Client: My target is an iron-only hydrogenase system regulator from Bacteroidota, possibly just one domain of it: MDQLVILGLMVKEKEKHAARLQRIFTKYGCSIKTRLGLNELDIPEAGEAGLIILELMGDIEECGRLENELHSIDGITVRKMTF

My starting design is an antibody Fv: VH: QVQLTESGPGLVAPSQSLSITCTVSGFSLTDSGIHWVRQPPGKGLEWLVVISAFGIKFYNSALKSRLSISKDNSKSQVFLKMNSLQTDDTAMYYCARLNDRSYWGQGTTLTVSS VL: DIELTQSPATLSVTPGDSVSLSCRASQSVDDDLHWYQQKSHESPRLLIKYASESVSGIPSRFSGSGSGTDFTLSINSVETEDFGMYFCQQSDSSPYTFGGGTKLEIK

Predicted structure:
């Protein structure tokens, strides 16, 4: 991967999604260089939302599979930065 | 309101190519992947291909050599192409968001006949 | 590719009966298994997501169970509107395959 890729995940009802997210992160562990988690957002529309930041690495196709799985989950908003 | 609409040629001769367009509304193609699924008359569902929100493509293994997919995010359109059509490619073709955010188009019928 | 085998192929029941439909995966898909209903001349509709999670707007008589390789869709007290085809689909790994389907028909 020749680019720096950062994913931002806003997770509504984070306890509901915790097990599935952890399984996804384990499944794609070789694609995740850094994971930062924030447990509470001071945003009126967010409620009991959490923020997760992922720094991606490695194979672009595996990173694409990770991104696709995260996008397919209702209640999770995924945003991507590429440098 | 989420909506997906397929449009295609209806009838195609064997050995020719299929081109189908999926037009979406109520969401952005940068926020969701779009899958293509087909269903031969009276038979089950066969998954064909997906183009992810970020443009990554995954194909049905048996059909990969004949399939291509692309999209235009600004036009909210996804394009499916299938080469070397045979009569057993006759089916209803759907575009869809699958899994947790599932929404399906109404489908478009392809008949491959001489 | 992960093969999903649905059984029975056809299930004939009387309205009011409770039924179970089976989907077996050729390898573990964890809980990445979804159930769809397709009525005649309609597009598929999602019934159950992630093996057992409810879907908004779906009657509570539909429920799902299982994980790994063995999954069940249960319909408690079948209604006349429930007759049609039922498909399982896995989202664990590409290609994201469907099962062959179970036809639920009136006895």
């Amino acid at each position: 991967m020749d680019q720096l890729v950062i994913l931002g995940l806003m997770v509504k009802e984070k306890e509901k999604h915790a097990a599935r997210l952890q399984r996804i992160f384990t499944k794609y562990g070789c694609s995740i260089k850094t994971r930062l988690g924030l447990n509470e957002l001071d945003i009126p529309e967010a409620g009991e939302a959490g923020l997760i930041i992922l720094e991606l690495m490695g194979d672009i196709e595996e990173c694409g599979r990770l991104e696709n799985e995260l996008h397919s989950i209702d209640g999770i908003t995924v945003r991507k930065m590429t440098f | 309101q989420v909506q997906l609409t397929e449009s295609g040629p209806g009838l195609v001769a064997p050995s020719q190519s299929l081109s189908i367009t999926c037009t979406v509304s109520g969401f952005s193609l940068t926020d969701s992947g779009i899958h293509w699924v087909r269903q031969p008359p009276g038979k089950g569902l066969e998954w064909l291909v997906v183009i992810s929100a970020f443009g990554i493509k995954f194909y049905n293994s048996a059909l990969k050599s004949r399939l291509s997919i692309s999209k235009d995010n600004s036009k909210s359109q996804v394009f499916l192409k299938m080469n070397s059509l045979q009569t057993d490619d006759t089916a209803m073709y759907y575009c869809a968001r699958l899994n947790d955010r599932s929404y399906w188009g109404q489908g478009t019928t392809l008949t491959v006949s001489s | 590719d992960i093969e999903l085998t649905q059984s029975p192929a056809t299930l004939s029941v009387t309205p009011g009966d409770s039924v179970s439909l089976s989907c077996r995966a050729s390898q573990s898909v964890d809980d990445d298994l979804h159930w769809y209903q397709q009525k005649s001349h309609e597009s598929p509709r999602l019934l159950i997501k992630y093996a057992s999670e409810s879907v908004s707007g779906i009657p509570s008589r539909f429920s799902g169970s299982g994980s790994g390789t063995d999954f069940t869709l249960s319909i408690n007290s079948v209604e006349t509107e429930d007759f049609g085809m039922y498909f399982c689909q896995q989202s664990d790994s590409s290609p994201y395959t469907f099962g062959g389907g179970t036809k639920l028909e009136i006895k």

How does it sit?

Consultant: Every structure and binding effect here is a computational prediction, not a measurement. I number each chain sequentially and mark antibody residues HC (heavy chain) or LC (light chain); unmarked residues are the target's.

HC CDR2 lies along the helix carrying Gly64, Asn68 and His71, while HC CDR3 meets the following loop at Ile73 and Asp74. HC Asp31 forms a salt bridge with Arg79. Acidic LC residues face Arg20, Arg23 and Lys27 on another helix.

Client: Is any binding penalty predicted from HC V50S, HC F54L and LC K49R together?

Consultant: Yes, a penalty, and the mutant has no reliable pose. In the baseline, our best design so far, HC Phe54 rests against Glu67, His71, Val78 and Lys80, a surface leucine may cover less well. HC Val50 only grazes Asn68 and LC Lys49 makes no lasting contact, but neither edit can be cleared of blame.

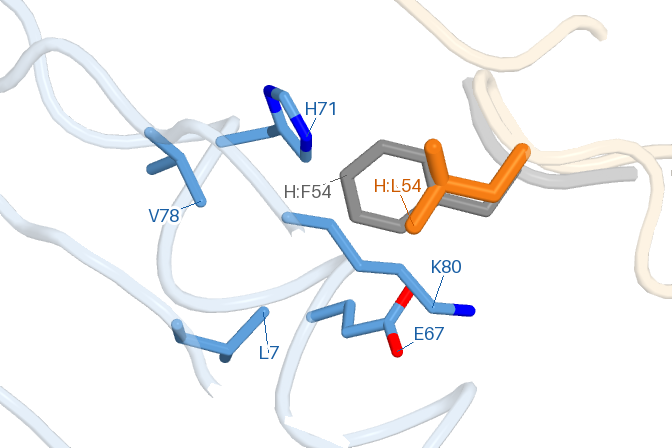
HC F54L near target Glu67, His71, Val78 and Lys80, with the old side chain gray, the new one orange and target residues blue. The close-ups each come from a single predicted structure, whose polar contacts are dashed; the text counts only contacts that most of the models share.

Client: If we swap in HC A53F and HC D100E, does the modelled antibody hold on any differently?

Consultant: Yes, its predicted hold weakens, and its placement becomes uncertain. HC Ala53 sits against His71, where phenylalanine may be too bulky. HC Asp100 contacts Ile73 and Asp74 and hydrogen-bonds to the Asp74 backbone. Glutamate's extra length could disturb that bond while keeping a negative charge near Asp74.

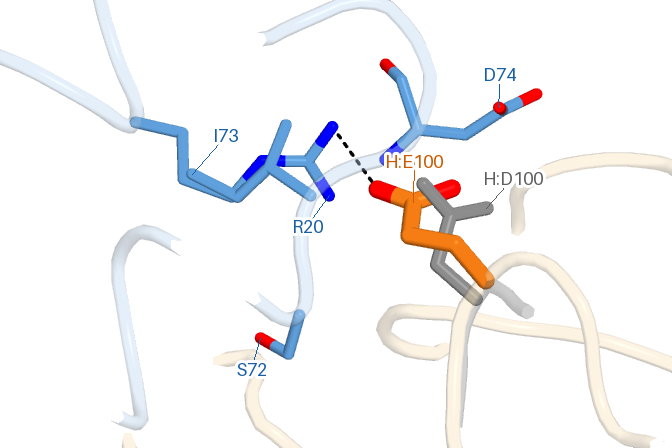
HC D100E with target Ser72, Ile73 and Asp74.

Client: True or false: the mutant with HC D100G and LC S91R is predicted to bind less tightly than the baseline.

Consultant: True, it is expected to bind less tightly, and no clear pose emerges. Glycine removes the charge near Asp74, but also the side chain that fits against that loop. LC Ser91 only brushes Glu69; arginine could in principle pair with it, but may lack room.

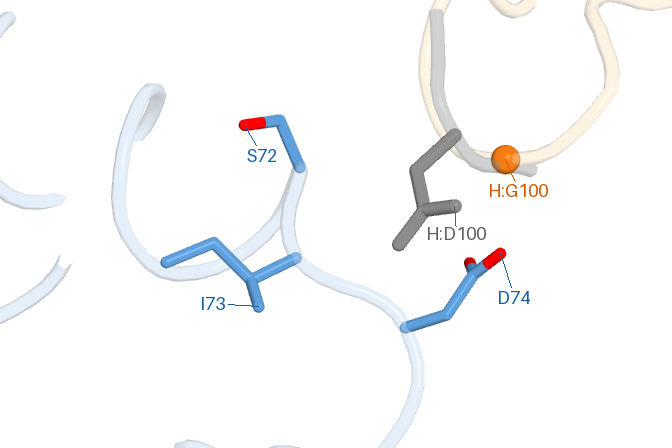
HC D100G beside target Ser72, Ile73 and Asp74.

Client: Is predicted binding preserved, improved or reduced following HC N99R, LC D31S and LC D32N?

Consultant: Reduced, with no dependable pose. LC Asp31 forms salt bridges with Arg20 and Arg23, and LC Asp32 with Arg23, though it also lies near the like-charged Glu69. Neutral replacements cannot make those bridges, which plausibly hurts. HC Arg99 also adds bulk where asparagine just skims Ser72.

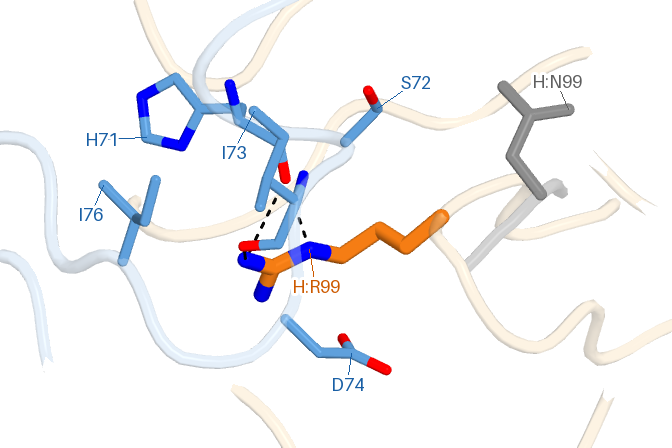
HC N99R near target His71, Ser72, Ile73, Asp74 and Ile76.

Client: Does the mutant with HC T30R, HC F54M and HC D100S lose predicted affinity?

Consultant: Yes, predicted affinity drops, and the pose is unresolved. Flexible methionine replaces the flat ring of HC Phe54, and serine shortens HC Asp100, so two contact points may suffer at once. HC Thr30 has only marginal contact with His71, leaving arginine's role unclear.

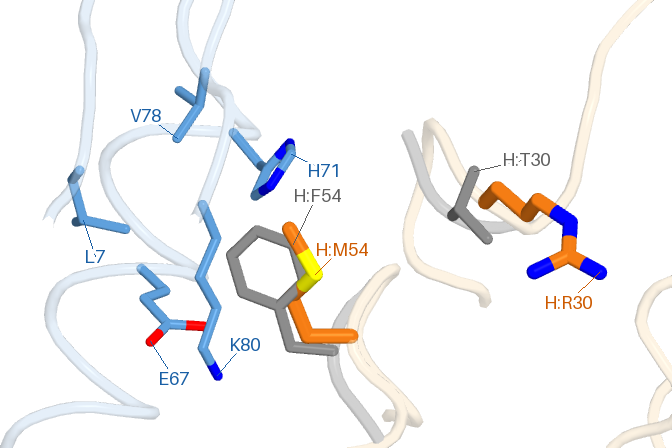
HC F54M and HC T30R with target Leu7, Glu67, His71, Val78 and Lys80.

Client: For predicted binding, is HC S52V with LC D32R an upgrade or a downgrade?

Consultant: A large predicted upgrade, and this mutant becomes the baseline. LC Arg32 gives up aspartate's bridge to Arg23, but turns the repulsion with Glu69 into a salt bridge and lies against Lys27, despite the positive charges of Lys27 and Arg20 nearby. HC Val52 contacts both Glu67 and Asn68, where serine reaches only Asn68. Elsewhere, HC Phe58 picks up Glu61, and HC Arg101 gains a backbone hydrogen bond with Ser72. Better charge pairing and fuller packing may both contribute.

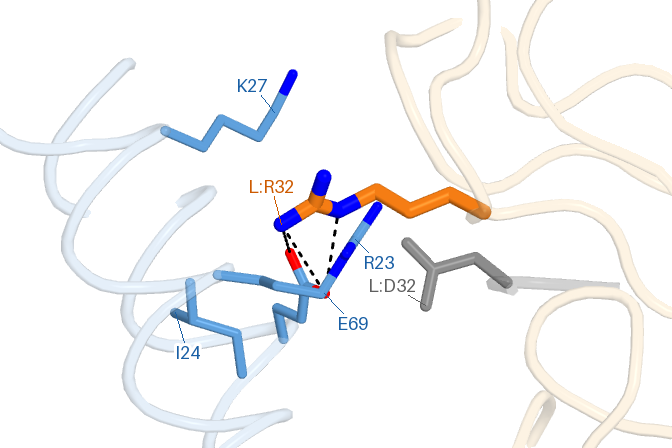
LC D32R among target Arg23, Ile24, Lys27 and Glu69.

Client: Any computed binding penalty from HC T30S and LC Y96Q?

Consultant: Yes, a penalty is predicted. HC Ser30 grazes His71 just as threonine does. LC Tyr96 lightly touches Arg65 and Asn68, and glutamine keeps only the latter. Such faint contacts explain little, though the ring may help support the surface where the two antibody chains meet.

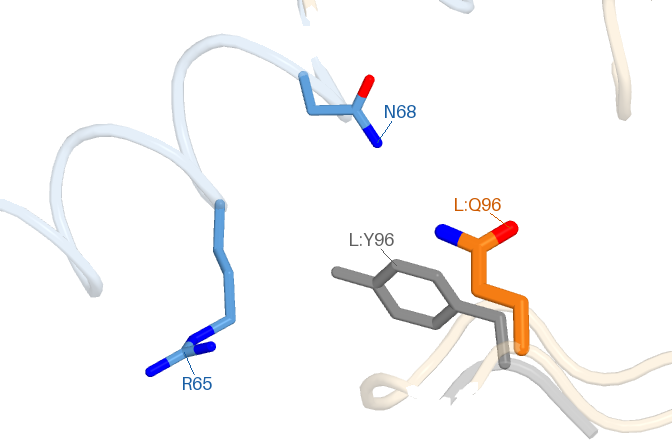
LC Y96Q with target Arg65 and Asn68.

Client: With HC V50H, LC D31W and LC Y96P swapped in, does the predicted hold on the target change?

Consultant: Yes, the predicted hold is far weaker, with no trustworthy pose. Tryptophan cannot replace the salt bridges from LC Asp31 to Arg20 and Arg23. HC Val50 and LC Tyr96 both lie at the edge of contact with Asn68, where a larger histidine and a backbone-constraining proline might distort the binding surface.

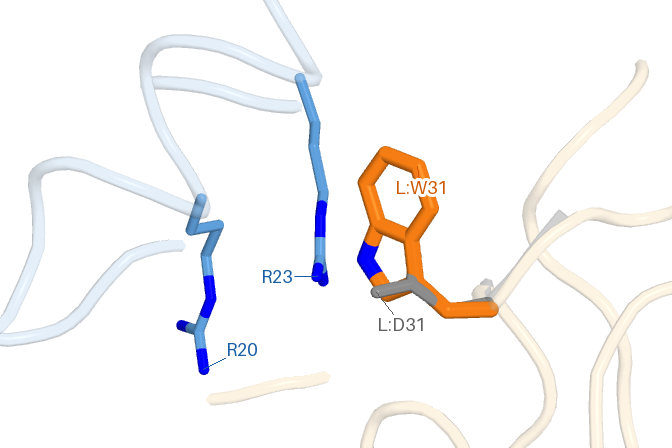
LC D31W facing target Arg20 and Arg23.

Client: True or false: the mutant with LC E53V and LC Y96L should bind less tightly than the baseline in the model.

Consultant: True, much less tightly by prediction, and its position is uncertain. Valine removes the charge that pairs LC Glu53 with Arg20, and leucine removes the aromatic ring and hydroxyl of LC Tyr96. Either loss could matter.

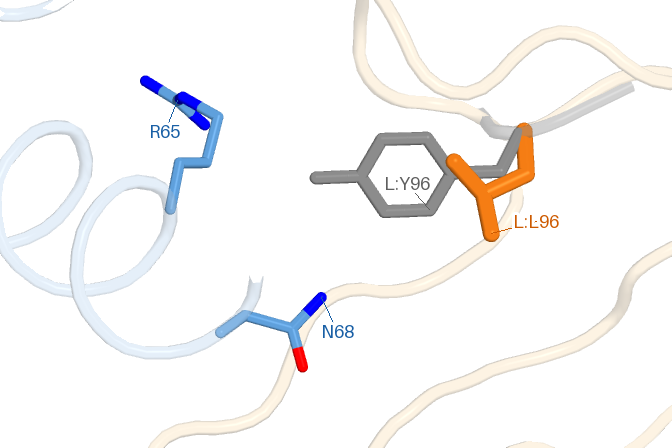
LC Y96L near target Arg65 and Asn68, with the mutant laid onto the earlier design's pose.

Client: After HC T30D, HC D100L and LC Y96W, is computed binding preserved, improved or reduced?

Consultant: Sharply reduced, without a credible pose. Leucine's side chain cannot hydrogen-bond to the Asp74 backbone as HC Asp100 does. HC Asp30 adds charge near His71, and LC Trp96 keeps a ring but changes its size and polarity. If that last edit contributes, aromatic character alone is not enough there.

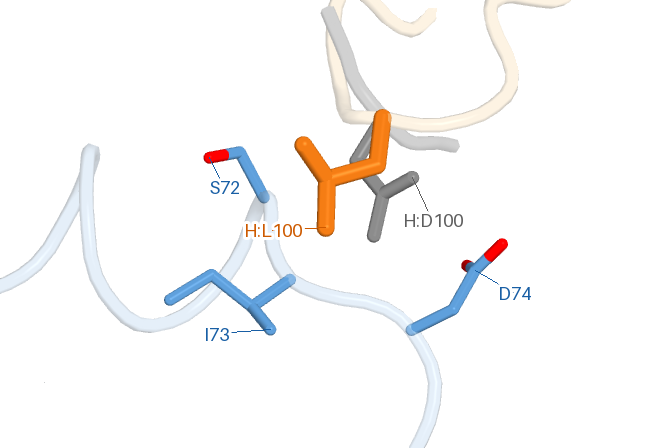
HC D100L against target Ser72, Ile73 and Asp74.

Client: Is the mutant with HC R101K and LC S94M expected to lose affinity?

Consultant: No, it gains predicted affinity and becomes the baseline. HC Lys101 keeps arginine's contacts with Ser72, Ile73 and Asp74, but trades hydrogen bonds to the Ile73 and Ile76 backbones for one to the His71 backbone. Its compact amine may suit the end of that helix, where carbonyls are typically exposed. LC Met94 brushes Asn68, whereas serine brushes Arg65. LC Tyr96 gains a hydrogen bond to Asn68, while LC Tyr50 loses one to Glu69. Neither edit can take sole credit.

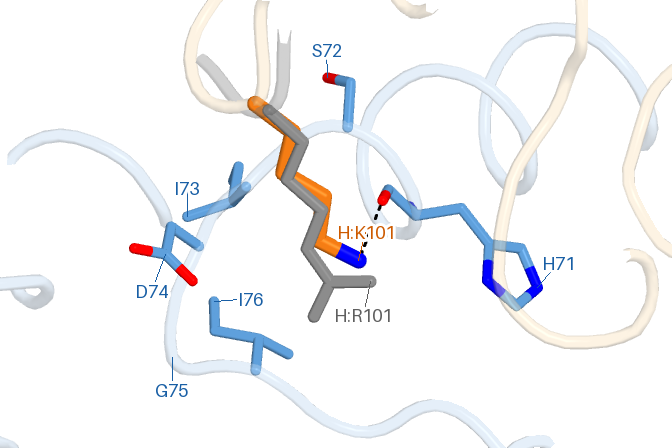
HC R101K beside the target stretch from His71 to Ile76.

Client: Is HC V52S with LC R32D a predicted upgrade or downgrade?

Consultant: A large downgrade in predicted binding. Both positions revert to their starting residues. HC Ser52 loses Glu67 and scarcely reaches Asn68. LC Asp32 loses the contact with Lys27 and meets Glu69 with a like charge instead of a salt bridge. This supports the value of the valine and arginine as a pair, without separating them.

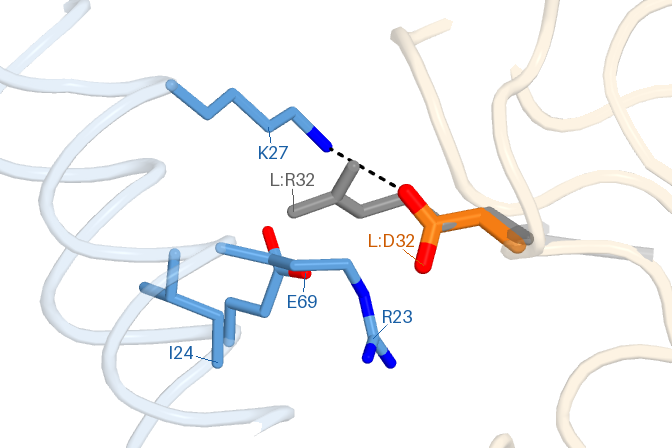
LC R32D among target Arg23, Ile24, Lys27 and Glu69.

Client: Do the predictions show any binding penalty from LC V55L and LC S91T?

Consultant: None, and no predicted bonus either, so the baseline stays. LC position 55 has no consistent target contact with either residue, and LC Thr91 skims Lys27 as serine does. HC Asn99 gains contact with Ser72, while HC Lys101 loses its Ser72 backbone bond and its Ile73 contact. These conservative edits seem tolerated together.

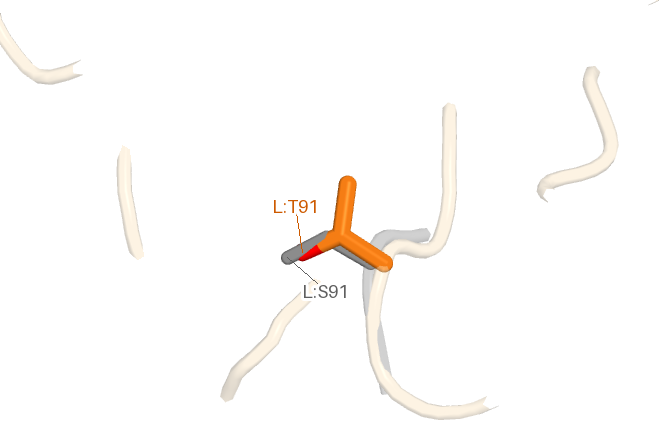
LC S91T, with no target residue close enough to be drawn.

Client: If we swap in HC F58M and HC D100S, is the antibody predicted to hold on differently?

Consultant: Yes, its modelled grip weakens. HC Phe58 spans Glu61, Gly64 and Arg65, while methionine misses Glu61. HC Ser100 hydrogen-bonds to the Ser72 backbone but loses aspartate's contacts with Ile73 and Asp74. LC Tyr50 regains its bond to Glu69 and LC Met94 settles against Arg65, apparently too little to compensate.

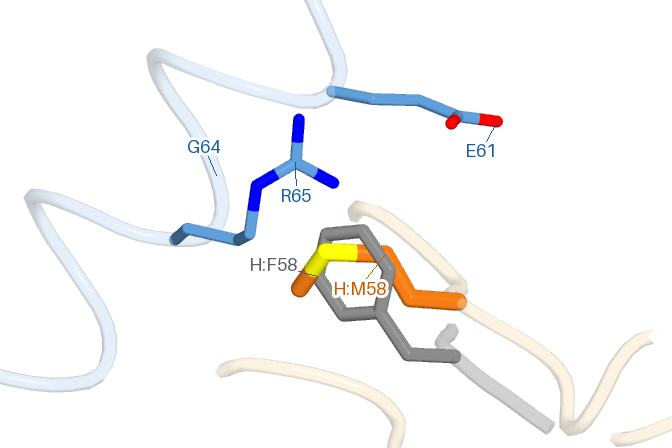
HC F58M over target Glu61, Gly64 and Arg65.

Client: True or false: the mutant with HC G33S, HC A53P and LC V55L has weaker predicted binding than the baseline.

Consultant: False; it is predicted to bind more tightly, and all three edits carry forward. HC Ser33 adds a hydrogen bond to Asn68 where glycine makes no steady contact. HC Pro53 keeps alanine's contact with His71 and may stiffen the loop. LC Leu55 stays off the target and brings no gain when paired with LC S91T, so the HC edits are the likelier source.

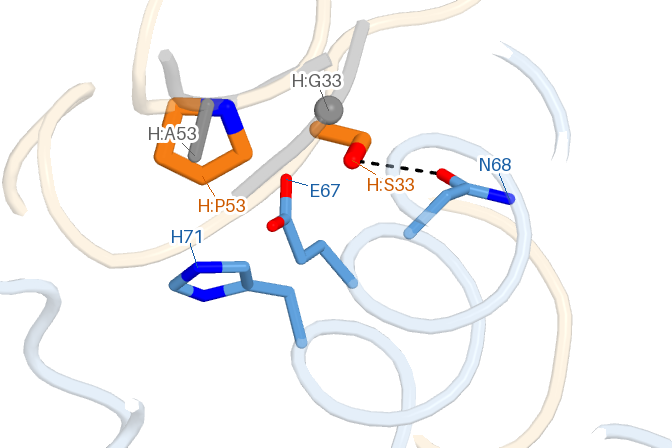
HC A53P and HC G33S with target Glu67, Asn68 and His71.

Client: Which design is best overall?

Consultant: That last mutant, with a confidently modelled interface and far better predicted binding than the start. It carries HC G33S, S52V, A53P and R101K, plus LC D32R, S94M and V55L: VH: QVQLTESGPGLVAPSQSLSITCTVSGFSLTDSSIHWVRQPPGKGLEWLVVIVPFGIKFYNSALKSRLSISKDNSKSQVFLKMNSLQTDDTAMYYCARLNDKSYWGQGTTLTVSS VL: DIELTQSPATLSVTPGDSVSLSCRASQSVDDRLHWYQQKSHESPRLLIKYASESLSGIPSRFSGSGSGTDFTLSINSVETEDFGMYFCQQSDSMPYTFGGGTKLEIK

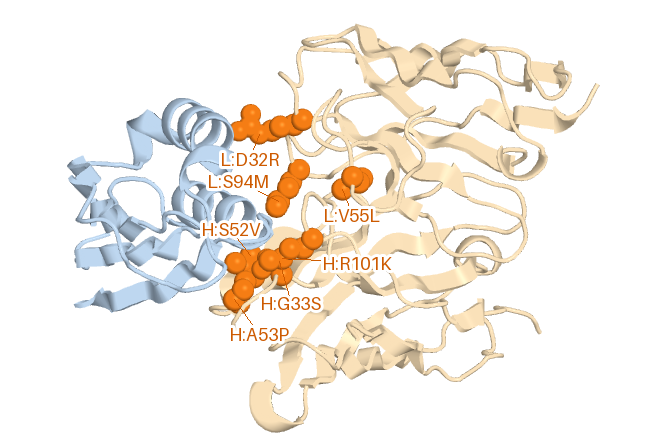
The whole final complex, with the target pale blue, the antibody pale orange and side chains that differ from the start as orange spheres.

Client: What does this target want from a binder?

Consultant: The predictions favor charges matched residue by residue. Acidic LC Asp30, Asp31, Glu53 and Asp92 serve the patch of Arg20, Arg23 and Lys27, and HC Asp31 serves Arg79. LC position 32 also faces Glu69, however, and there the better designs carry arginine.

Along the helix from Glu61 to Ser72, they favor aromatic HC Phe54 and Phe58, compact nonpolar HC Val52 and Pro53, and hydrogen bonds to Asn68 from HC Ser33 and LC Tyr96. At the helix end and adjoining loop, they favor HC Asp100 and Lys101, which bond to the target's backbone.

Avoid stripping the acids that pair with Arg20, trading away those phenylalanines, or adding bulk at HC position 53. Be wary of replacing HC Asp100 or LC Tyr96, since every mutant that does so has poorer predicted binding. Each mutant combines edits, so these preferences for single positions remain inferences.